# Shaping a nanobody against a leafhopper armadillo repeat protein

A helix-borne tyrosine, offering both an aromatic face and a hydroxyl, stands out at this site on an armadillo repeat-containing domain-containing protein from Cicadellinae. Nothing was measured: all structures and binding effects were computed.

Target sequence: MFTTNERLKSRTGKNNVGRYEFLKQLTEEFKSTASPDAKHQVMANLANFSYDPINYEHLRSLGVLDIFLEHLTEEDVTLTRFALGGLCNLALDPENKEYINSSGGISQISNCLSSSCIETVQYAVTSLMFLMTAKYKDEITSDANIARMLELSHHPDKRIQNLAVIFLDDYCHRDQVHRMRSNVTTIPLPGSQAPTPQ

Starting nanobody: QVQLVESGGGLVQAGGSLRLSCAASGSTSSIINMGWYRQAPGKERELVAAIMLLIEPGYYADSVKGRFTISRDNAKNTVYLQMNSLKPEDTAVYYCAAIRIKSAEQYWGQGTQVTVSS

Predicted starting complex, target first:
């Protein structure tokens, strides 16, 4: 059964022990509850703890990164948004970055570039840039991902446009981007369309 | 480079309100996370509130939930911290911070003093 936000707040101390036990309770409730509303509340809380690096060792040891990764393909748009928002913050940390990359996270996050939720798309583009290392550059800057970023660079949302342009200009090889531009885009994002230039 | 300038700090009575502002300048198009930290005398700097990709609602530390609100002016690279129901425990130097996407480097403002008297 899901614990209310007020009860969770009252049990969270300022020390690591209280925080670990609180996160453990959240994680256990997420795994055991059948309530969609409870799943939303717990996922949102777990993602919220990803803002503060003091929690990262606890989140890793409790398997929270796996919980987020497992929910990137959900039909529940709200769970996916929270899960990817959590991963986006976690990807700033070198240990989390390596875990996400080595666990198939690049492919799962790349699939989120086609989401109908603009916040999920924003988190996806940002996360791919945070995950960039020499080891994973080729996977992150695949032809498929560059084609998708080219489409997103014309997206109606200005923040998505800006993020996609940064990805293409700063994270990709110029020759690869030029080659992909010369291809008339034949791989459009599902449910989205690049703005027509005026 | 990114430059951050805080404003809005000062002296206020307990129960009062202050609004902090943080204006970002320079290479601001690559800023993806902005937030507020505070440091009281003899304590470590702690995260108070943050906003990823400037999407509301943001993150709040438990000690300020329900009292503080982080927000952004969409037309400006400025984030605000609205602080209501202030307590003496909120007395600290408040720092604005930002993260640029390319380097993931944190940039810090000079800090603004907030003093809450009883």
């Amino acid at each position: 059964m899901f614990t209310t936000n007020e009860r969770l707040k009252s049990r969270t101390g300022k020390n690591n022990v209280g925080r670990y036990e609180f996160l453990k309770q959240l994680t256990e409730e997420f795994k055991s509850t059948a309530s969609p509303d409870a799943k939303h509340q717990v996922m949102a809380n777990l993602a919220n703890f990803s803002y503060d690096p003091i929690n990262y060792e606890h989140l890793r040891s409790l398997g929270v990164l796996d919980i987020f990764l497992e929910h990137l393909t959900e039909e529940d748009v709200t769970l996916t948004r929270f899960a990817l928002g959590g991963l986006c913050n976690l990807a700033l940390d070198p240990e989390n970055k390596e875990y996400i990359n080595s666990s198939g996270g690049i492919s799962q996050i790349s699939n989120c570039l086609s989401s109908s939720c603009i916040e999920t798309v924003q988190y996806a583009v940002t996360s791919l840039m945070f995950l960039m290392t020499a080891k994973y550059k080729d996977e992150i800057t695949s032809d498929a991902n560059i084609a998708r970023m080219l489409e997103l660079s014309h997206h109606p949302d200005k923040r998505i446009q800006n993020l996609a342009v940064i990805f293409l200009d700063d994270y990709c090889h110029r020759d690869q981007v030029h080659r992909m531009r010369s291809n008339v885009t034949t791989i459009p994002l599902p449910g989205s369309q690049a703005p027509t230039p005026q | 480079q990114v430059q951050l300038v805080e404003s809005g700090g000062g002296l206020v009575q307990a129960g009062g309100s202050l609004r902090l502002s943080c204006a970002a300048s320079g290479s601001t198009s690559s800023i993806i996370n902005m937030g507020w930290y505070r440091q009281a005398p003899g304590k470590e700097r702690e995260l108070v509130a943050a906003i990823m990709l400037l999407i509301e609602p943001g993150y709040y530390a438990d000690s300020v939930k329900g009292r503080f609100t982080i927000s952004r002016d969409n037309a400006k690279n400025t984030v605000y911290l609205q602080m209501n129901s202030l307590k003496p425990e909120d007395t600290a130097v408040y720092y604005c911070a930002a993260i640029r996407i390319k380097s993931a480097e944190q940039y810090w403002g000079q800090g603004t003093q907030v003093t809450v008297s009883s």

Each chain is numbered sequentially, without an antibody scheme. A script chose the nanobody changes, building each mutant on the best design so far.

## 1. Ser29His, Tyr59Gln, Lys102Asn

Modeling suggested that, upon Ser29His, Tyr59Gln and Lys102Asn, the binder lost much of its affinity. Ser29 and Lys102 had made backbone hydrogen bonds to target Asn162 and Tyr171, respectively, while Tyr59 lay against target Asn48 and Tyr51. The mutant could not be placed reliably, leaving the cause open, and the starting design was kept.

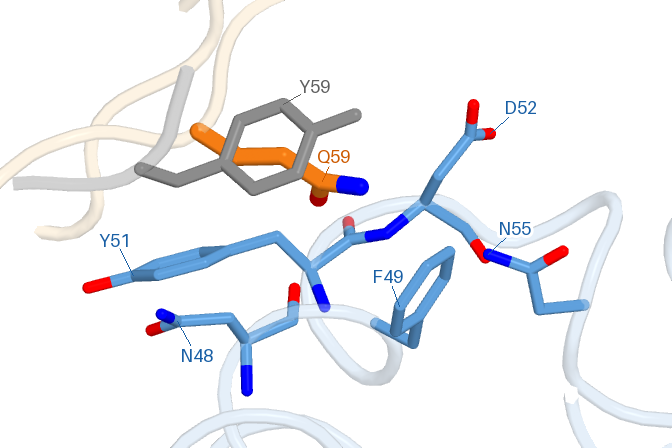
Tyr59Gln near target Asn48 and Tyr51, with the old side chain gray, the new one orange and target residues blue. In every panel, a dashed line is a polar contact in that particular model; the text counts only contacts that most of the models share.

## 2. Asn33Gln, Met52Leu

With Asn33Gln and Met52Leu, the binder was expected to bind far more tightly. In CDR1, Asn33 had only grazed target Asn89; glutamine hydrogen-bonded to it, plausibly through its longer reach. In CDR2, Leu52 gave up methionine's packing on that asparagine, stayed against target Tyr51, Cys88 and Tyr123, and added a backbone hydrogen bond to Tyr51. Both changes were carried forward.

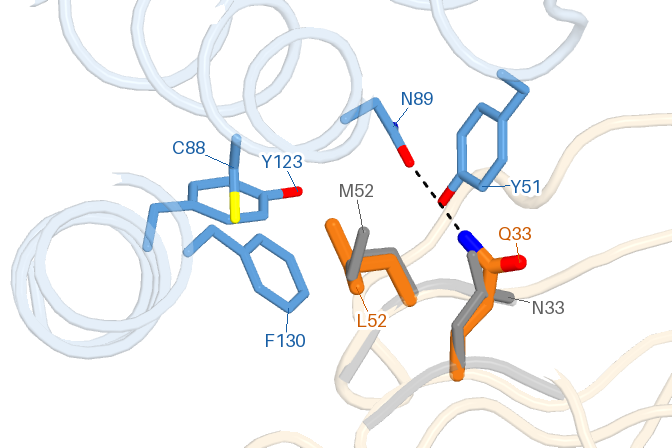
Met52Leu and Asn33Gln among target Tyr51, Cys88, Asn89 and Tyr123.

## 3. Pro57Ser, Ala104Gly

The Pro57Ser and Ala104Gly pair was predicted to enhance affinity. Proline had made little contact, whereas Ser57, with its hydroxyl, hydrogen-bonded to target Tyr51 and Tyr123. Gly104 in CDR3 only brushed target Leu92. The pose shifted: Leu52 left target Tyr51, Gln33 bonded to that tyrosine's backbone, and framework Tyr37 bonded to target Asp52. Both changes were kept.

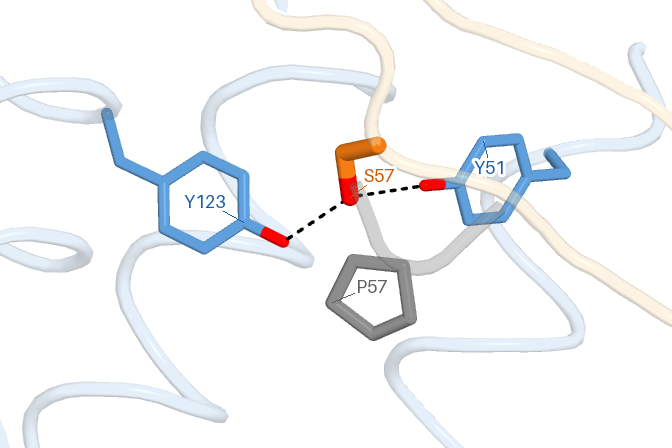
Pro57Ser beside target Tyr51 and Tyr123, with the old binder laid onto the new pose.

## 4. Ala50Ile, Ile101Trp

When Ala50Ile and Ile101Trp were applied, predicted binding weakened sharply. Ala50 had sat at the edge of target Tyr51, and Ile101 against target Phe130. Either larger side chain may have crowded the interface, but no dependable pose emerged to show it. Neither was kept.

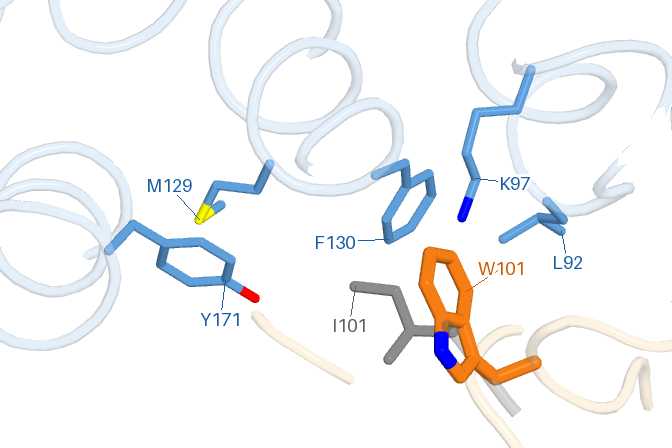
Ile101Trp near target Lys97, Phe130 and Tyr171.

## 5. Ile32Gly, Ile101Met, Lys102Tyr

Modeling suggested that, upon Ile32Gly, Ile101Met and Lys102Tyr, the binder gained affinity. Tyr102 traded lysine's backbone bond to target Lys97 for packing and hydrogen bonding with target Tyr171. Met101 preserved isoleucine's contacts, while Gly32 largely withdrew from target Leu92 and Phe130. Elsewhere, Leu54 settled on target Thr126, and Gly104 bonded backbone to backbone with target Leu92. All three changes were carried forward.

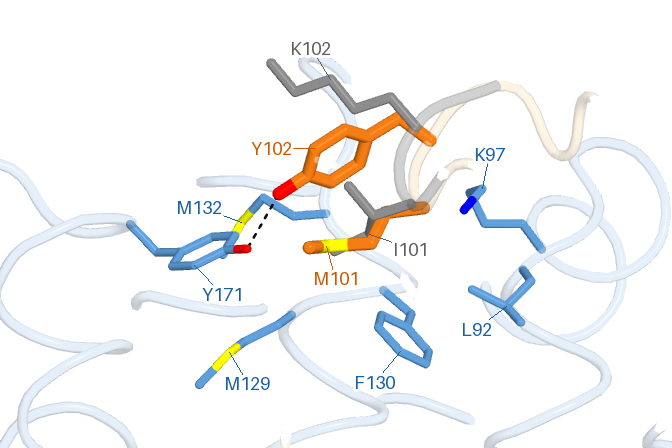
Ile101Met and Lys102Tyr near target Lys97, Phe130 and Tyr171.

## 6. Leu52Gln, Glu56Gly, Tyr102Arg

With Leu52Gln, Glu56Gly and Tyr102Arg, the binder was expected to bind about as tightly. Gln52 hydrogen-bonded to target Asn89 as Gln33 let go, perhaps compensating. Binder position 56 had no lasting contact either way. Arg102 lost target Tyr171, and the contacts did not explain why this cost so little. The mutant was not adopted.

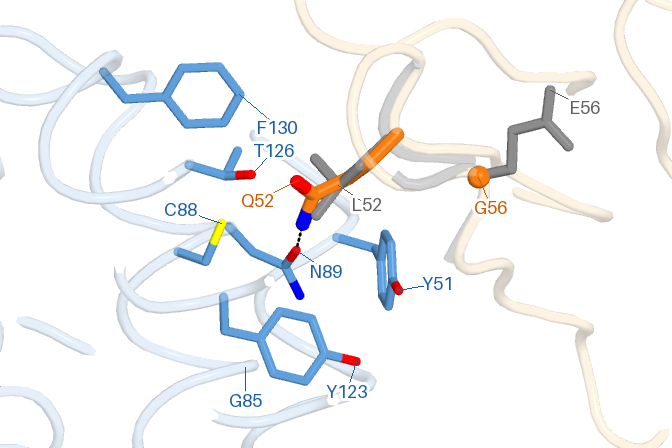
Leu52Gln and Glu56Gly with target Tyr51, Asn89 and Phe130.

## 7. Gly58Thr, Glu105Tyr

The Gly58Thr and Glu105Tyr pair was predicted to reduce affinity greatly. The binder took a different pose, its residue 58 moving from the fringe of target Tyr51 to that of target Phe22 and Gln25. Neither Glu105 nor Tyr105 steadily touched the target, so the cause was unclear. Both changes were dropped.

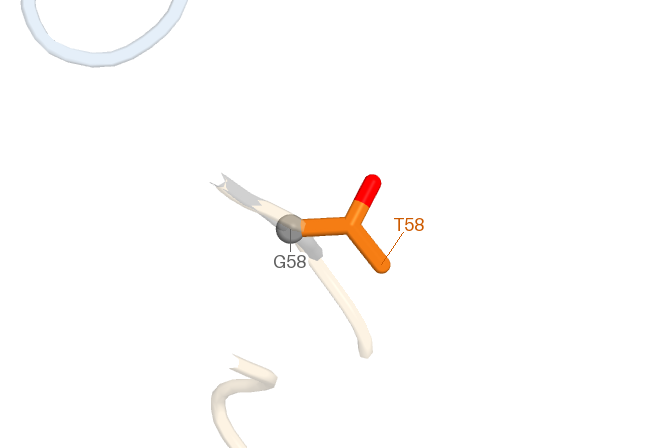
Gly58Thr, with the old binder laid onto the new pose.

## 8. Ala50Ile, Gly58Leu

When Ala50Ile and Gly58Leu were applied, modeled binding weakened markedly. Ile50 still rested on target Tyr51, which Leu58 merely skimmed. However, Gln33 lost its bond to target Asn89, and Leu52 and Ile99 lost their packing on target Asn89 and Leu92, respectively. Added CDR2 bulk may have displaced these neighbors. Neither change was kept.

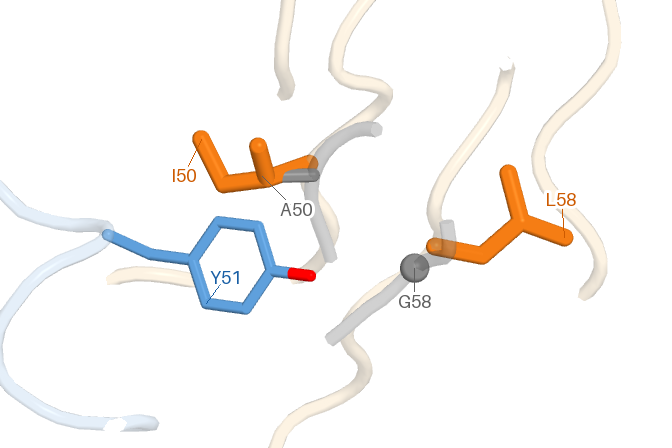
Ala50Ile and Gly58Leu beside target Tyr51.

## 9. Gly58Thr, Ser103Thr

Modeling suggested that, upon Gly58Thr and Ser103Thr, the binder roughly retained its affinity. Both residues stayed peripheral, Thr58 by target Tyr51 and Thr103 by target Leu92 and Pro94. This tolerance of Thr58 cast suspicion on Glu105Tyr in mutant 7. The best design so far stood.

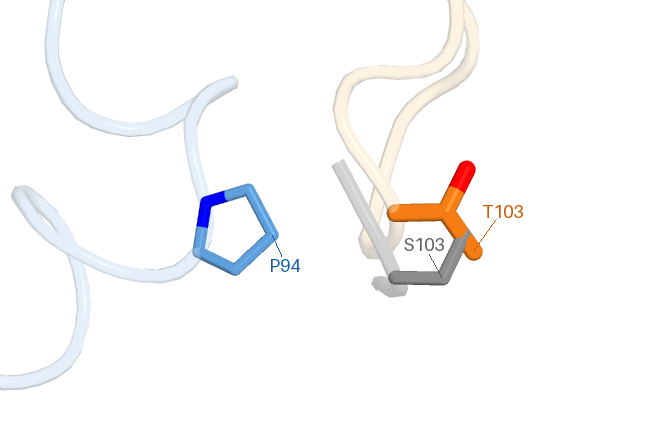
Ser103Thr beside target Pro94.

## 10. Leu52Gln, Met101Glu

With Leu52Gln and Met101Glu, the binder was expected to bind far less tightly. Gln52 again took over Gln33's bond to target Asn89. Glu101 lost the backbone bond to target Lys97, bonded to target Tyr171, and lay against target Leu92 and Phe130. Since mutant 6 had tolerated Gln52, a charge on this hydrophobic patch seemed the likelier cause. Both were discarded.

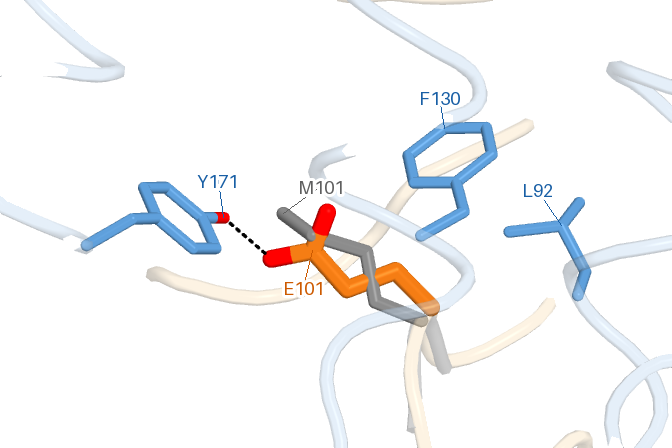
Met101Glu among target Leu92, Phe130 and Tyr171.

## 11. Gln33Tyr, Gly104Val

The Gln33Tyr and Gly104Val pair was computed to be strongly affinity-reducing. Gln33 had hydrogen-bonded to target Tyr51 and Asn89, and Gly104 to the backbone of target Leu92. Such close approaches may leave little room for bulk, though the mutant gave no trustworthy structure. It was set aside.

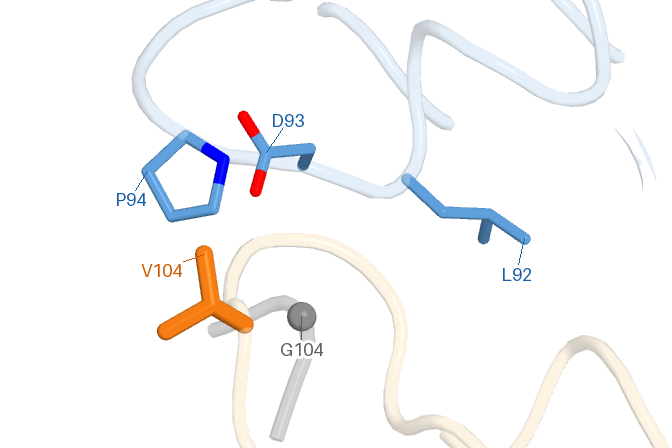
Gly104Val near target Leu92, Asp93 and Pro94, with the mutant laid onto the earlier pose.

## 12. Gly58Thr, Ser103Thr, Glu105Tyr

When Gly58Thr, Ser103Thr and Glu105Tyr were applied, predicted binding weakened greatly. The pose shifted, and Ala50 and Leu52 lost their packing on target Tyr51 and Asn89, respectively. Only Glu105Tyr distinguished this mutant from mutant 9, implicating it, although its lack of steady target contact left the mechanism unexplained. Nothing was carried forward.

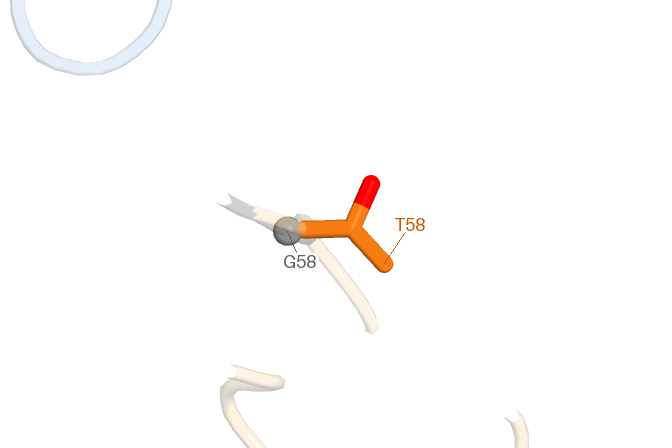
Gly58Thr, with the old binder superimposed on the new pose.

## 13. Ile55Arg, Tyr102Ser

Modeling suggested that, upon Ile55Arg and Tyr102Ser, the binder lost affinity. Arg55 left target Leu163 but formed a salt bridge with target Glu119 and a hydrogen bond to target Gln122. Ser102 no longer reached target Tyr171, and Gln33 and Leu52 lost their hold on target Asn89. The new polar contacts apparently did not repay these losses, and the mutant was dropped.

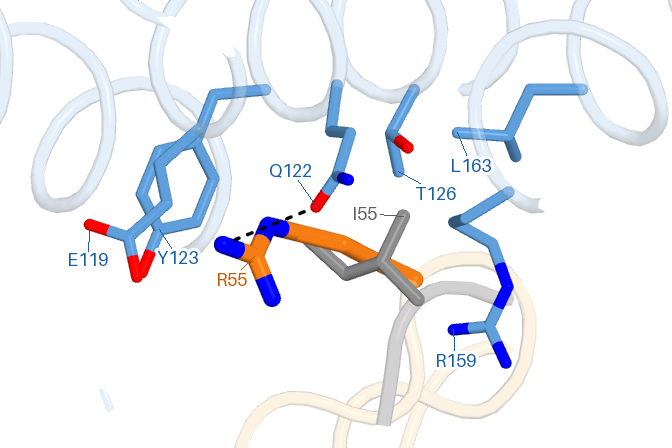
Ile55Arg near target Glu119, Gln122, Arg159 and Leu163.

## 14. Gly58Ile, Gly104Val

With Gly58Ile and Gly104Val, the binder was expected to bind much less tightly. As in mutant 11, which shared Val104, no reliable pose was found. A branched side chain may have obstructed the backbone bond to target Leu92, although valine was never tried alone. Neither change was kept.

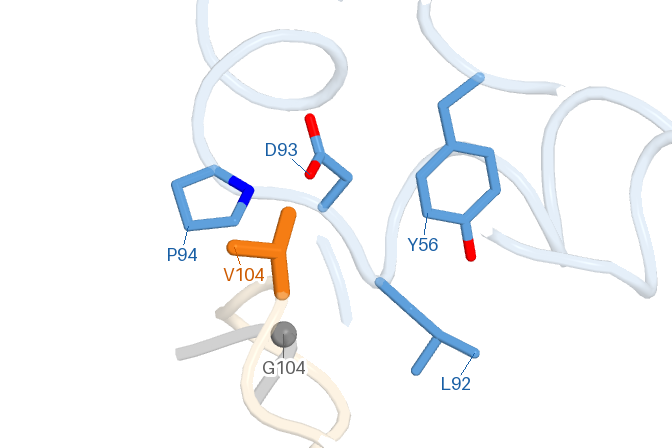
Gly104Val near target Tyr56, Leu92 and Pro94, with the mutant laid onto the earlier pose.

## 15. Gly58Lys, Met101Val

The Gly58Lys and Met101Val pair was predicted to be roughly affinity-neutral. Lys58 hardly met target Tyr51. Val101 kept methionine's contacts with target Lys97 and Phe130 and added packing on target Leu92, consistent with a patch that accepts aliphatic side chains. Leu54 came off target Thr126. The best design so far remained.

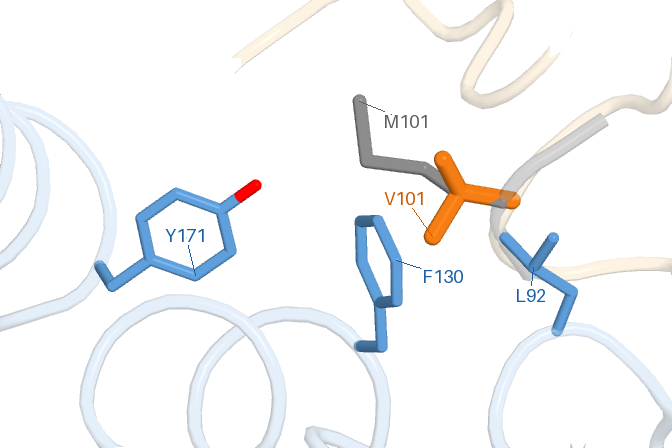
Met101Val among target Leu92, Phe130 and Tyr171.

## 16. Ile99Thr, Gln106Tyr

When Ile99Thr and Gln106Tyr were applied, computed binding weakened. In CDR3, Ile99 had spanned target Pro53 and Leu92; the smaller, more polar threonine held only the leucine. Tyr106 moved onto the proline, apparently without making up the difference. Both were discarded.

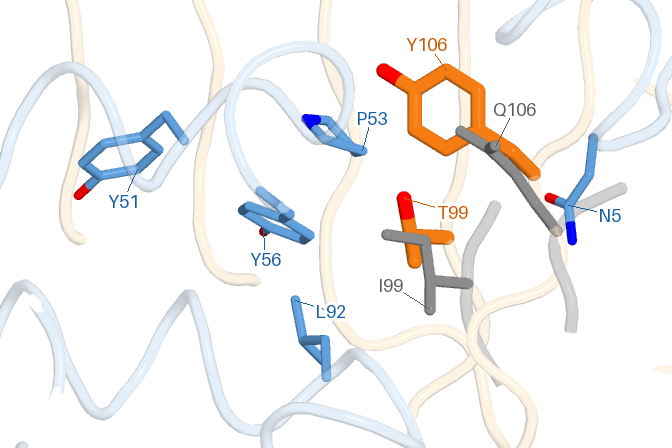
Ile99Thr and Gln106Tyr near target Pro53 and Leu92.

## What the predictions favor

Mutant 5 was best overall, with a confidently modeled interface and far stronger predicted binding than the start. It carried Ile32Gly, Asn33Gln, Met52Leu, Pro57Ser, Ile101Met, Lys102Tyr and Ala104Gly.

Final nanobody: QVQLVESGGGLVQAGGSLRLSCAASGSTSSIGQMGWYRQAPGKERELVAAILLLIESGYYADSVKGRFTISRDNAKNTVYLQMNSLKPEDTAVYYCAAIRMYSGEQYWGQGTQVTVSS

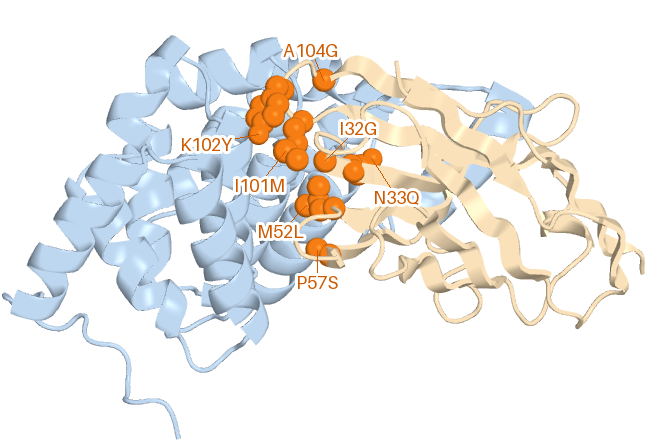
The final complex, target pale blue and binder pale orange, with side chains that differ from the start as orange spheres.

The predictions favored surrounding target Tyr51 with binder Leu47, a small Ala50 and aromatic Tyr59. They also favored neutral hydrogen-bonding side chains: Gln33 for target Asn89, Ser57 for target Tyr51 and Tyr123, Tyr37 for target Asp52, and Tyr102 for target Tyr171, though one mutant tolerated Arg102. Medium-sized hydrophobic residues at binder positions 52, 54, 55, 99 and 101 covered target Pro53, Leu92, Tyr123, Phe130 and Leu163, while Gly104 paired with the target backbone.

On the binder, the predictions argued against Tyr105 and, with less certainty because other changes accompanied them, against Ile50, Val104, Glu101 or Trp101, Thr99 and Ser102.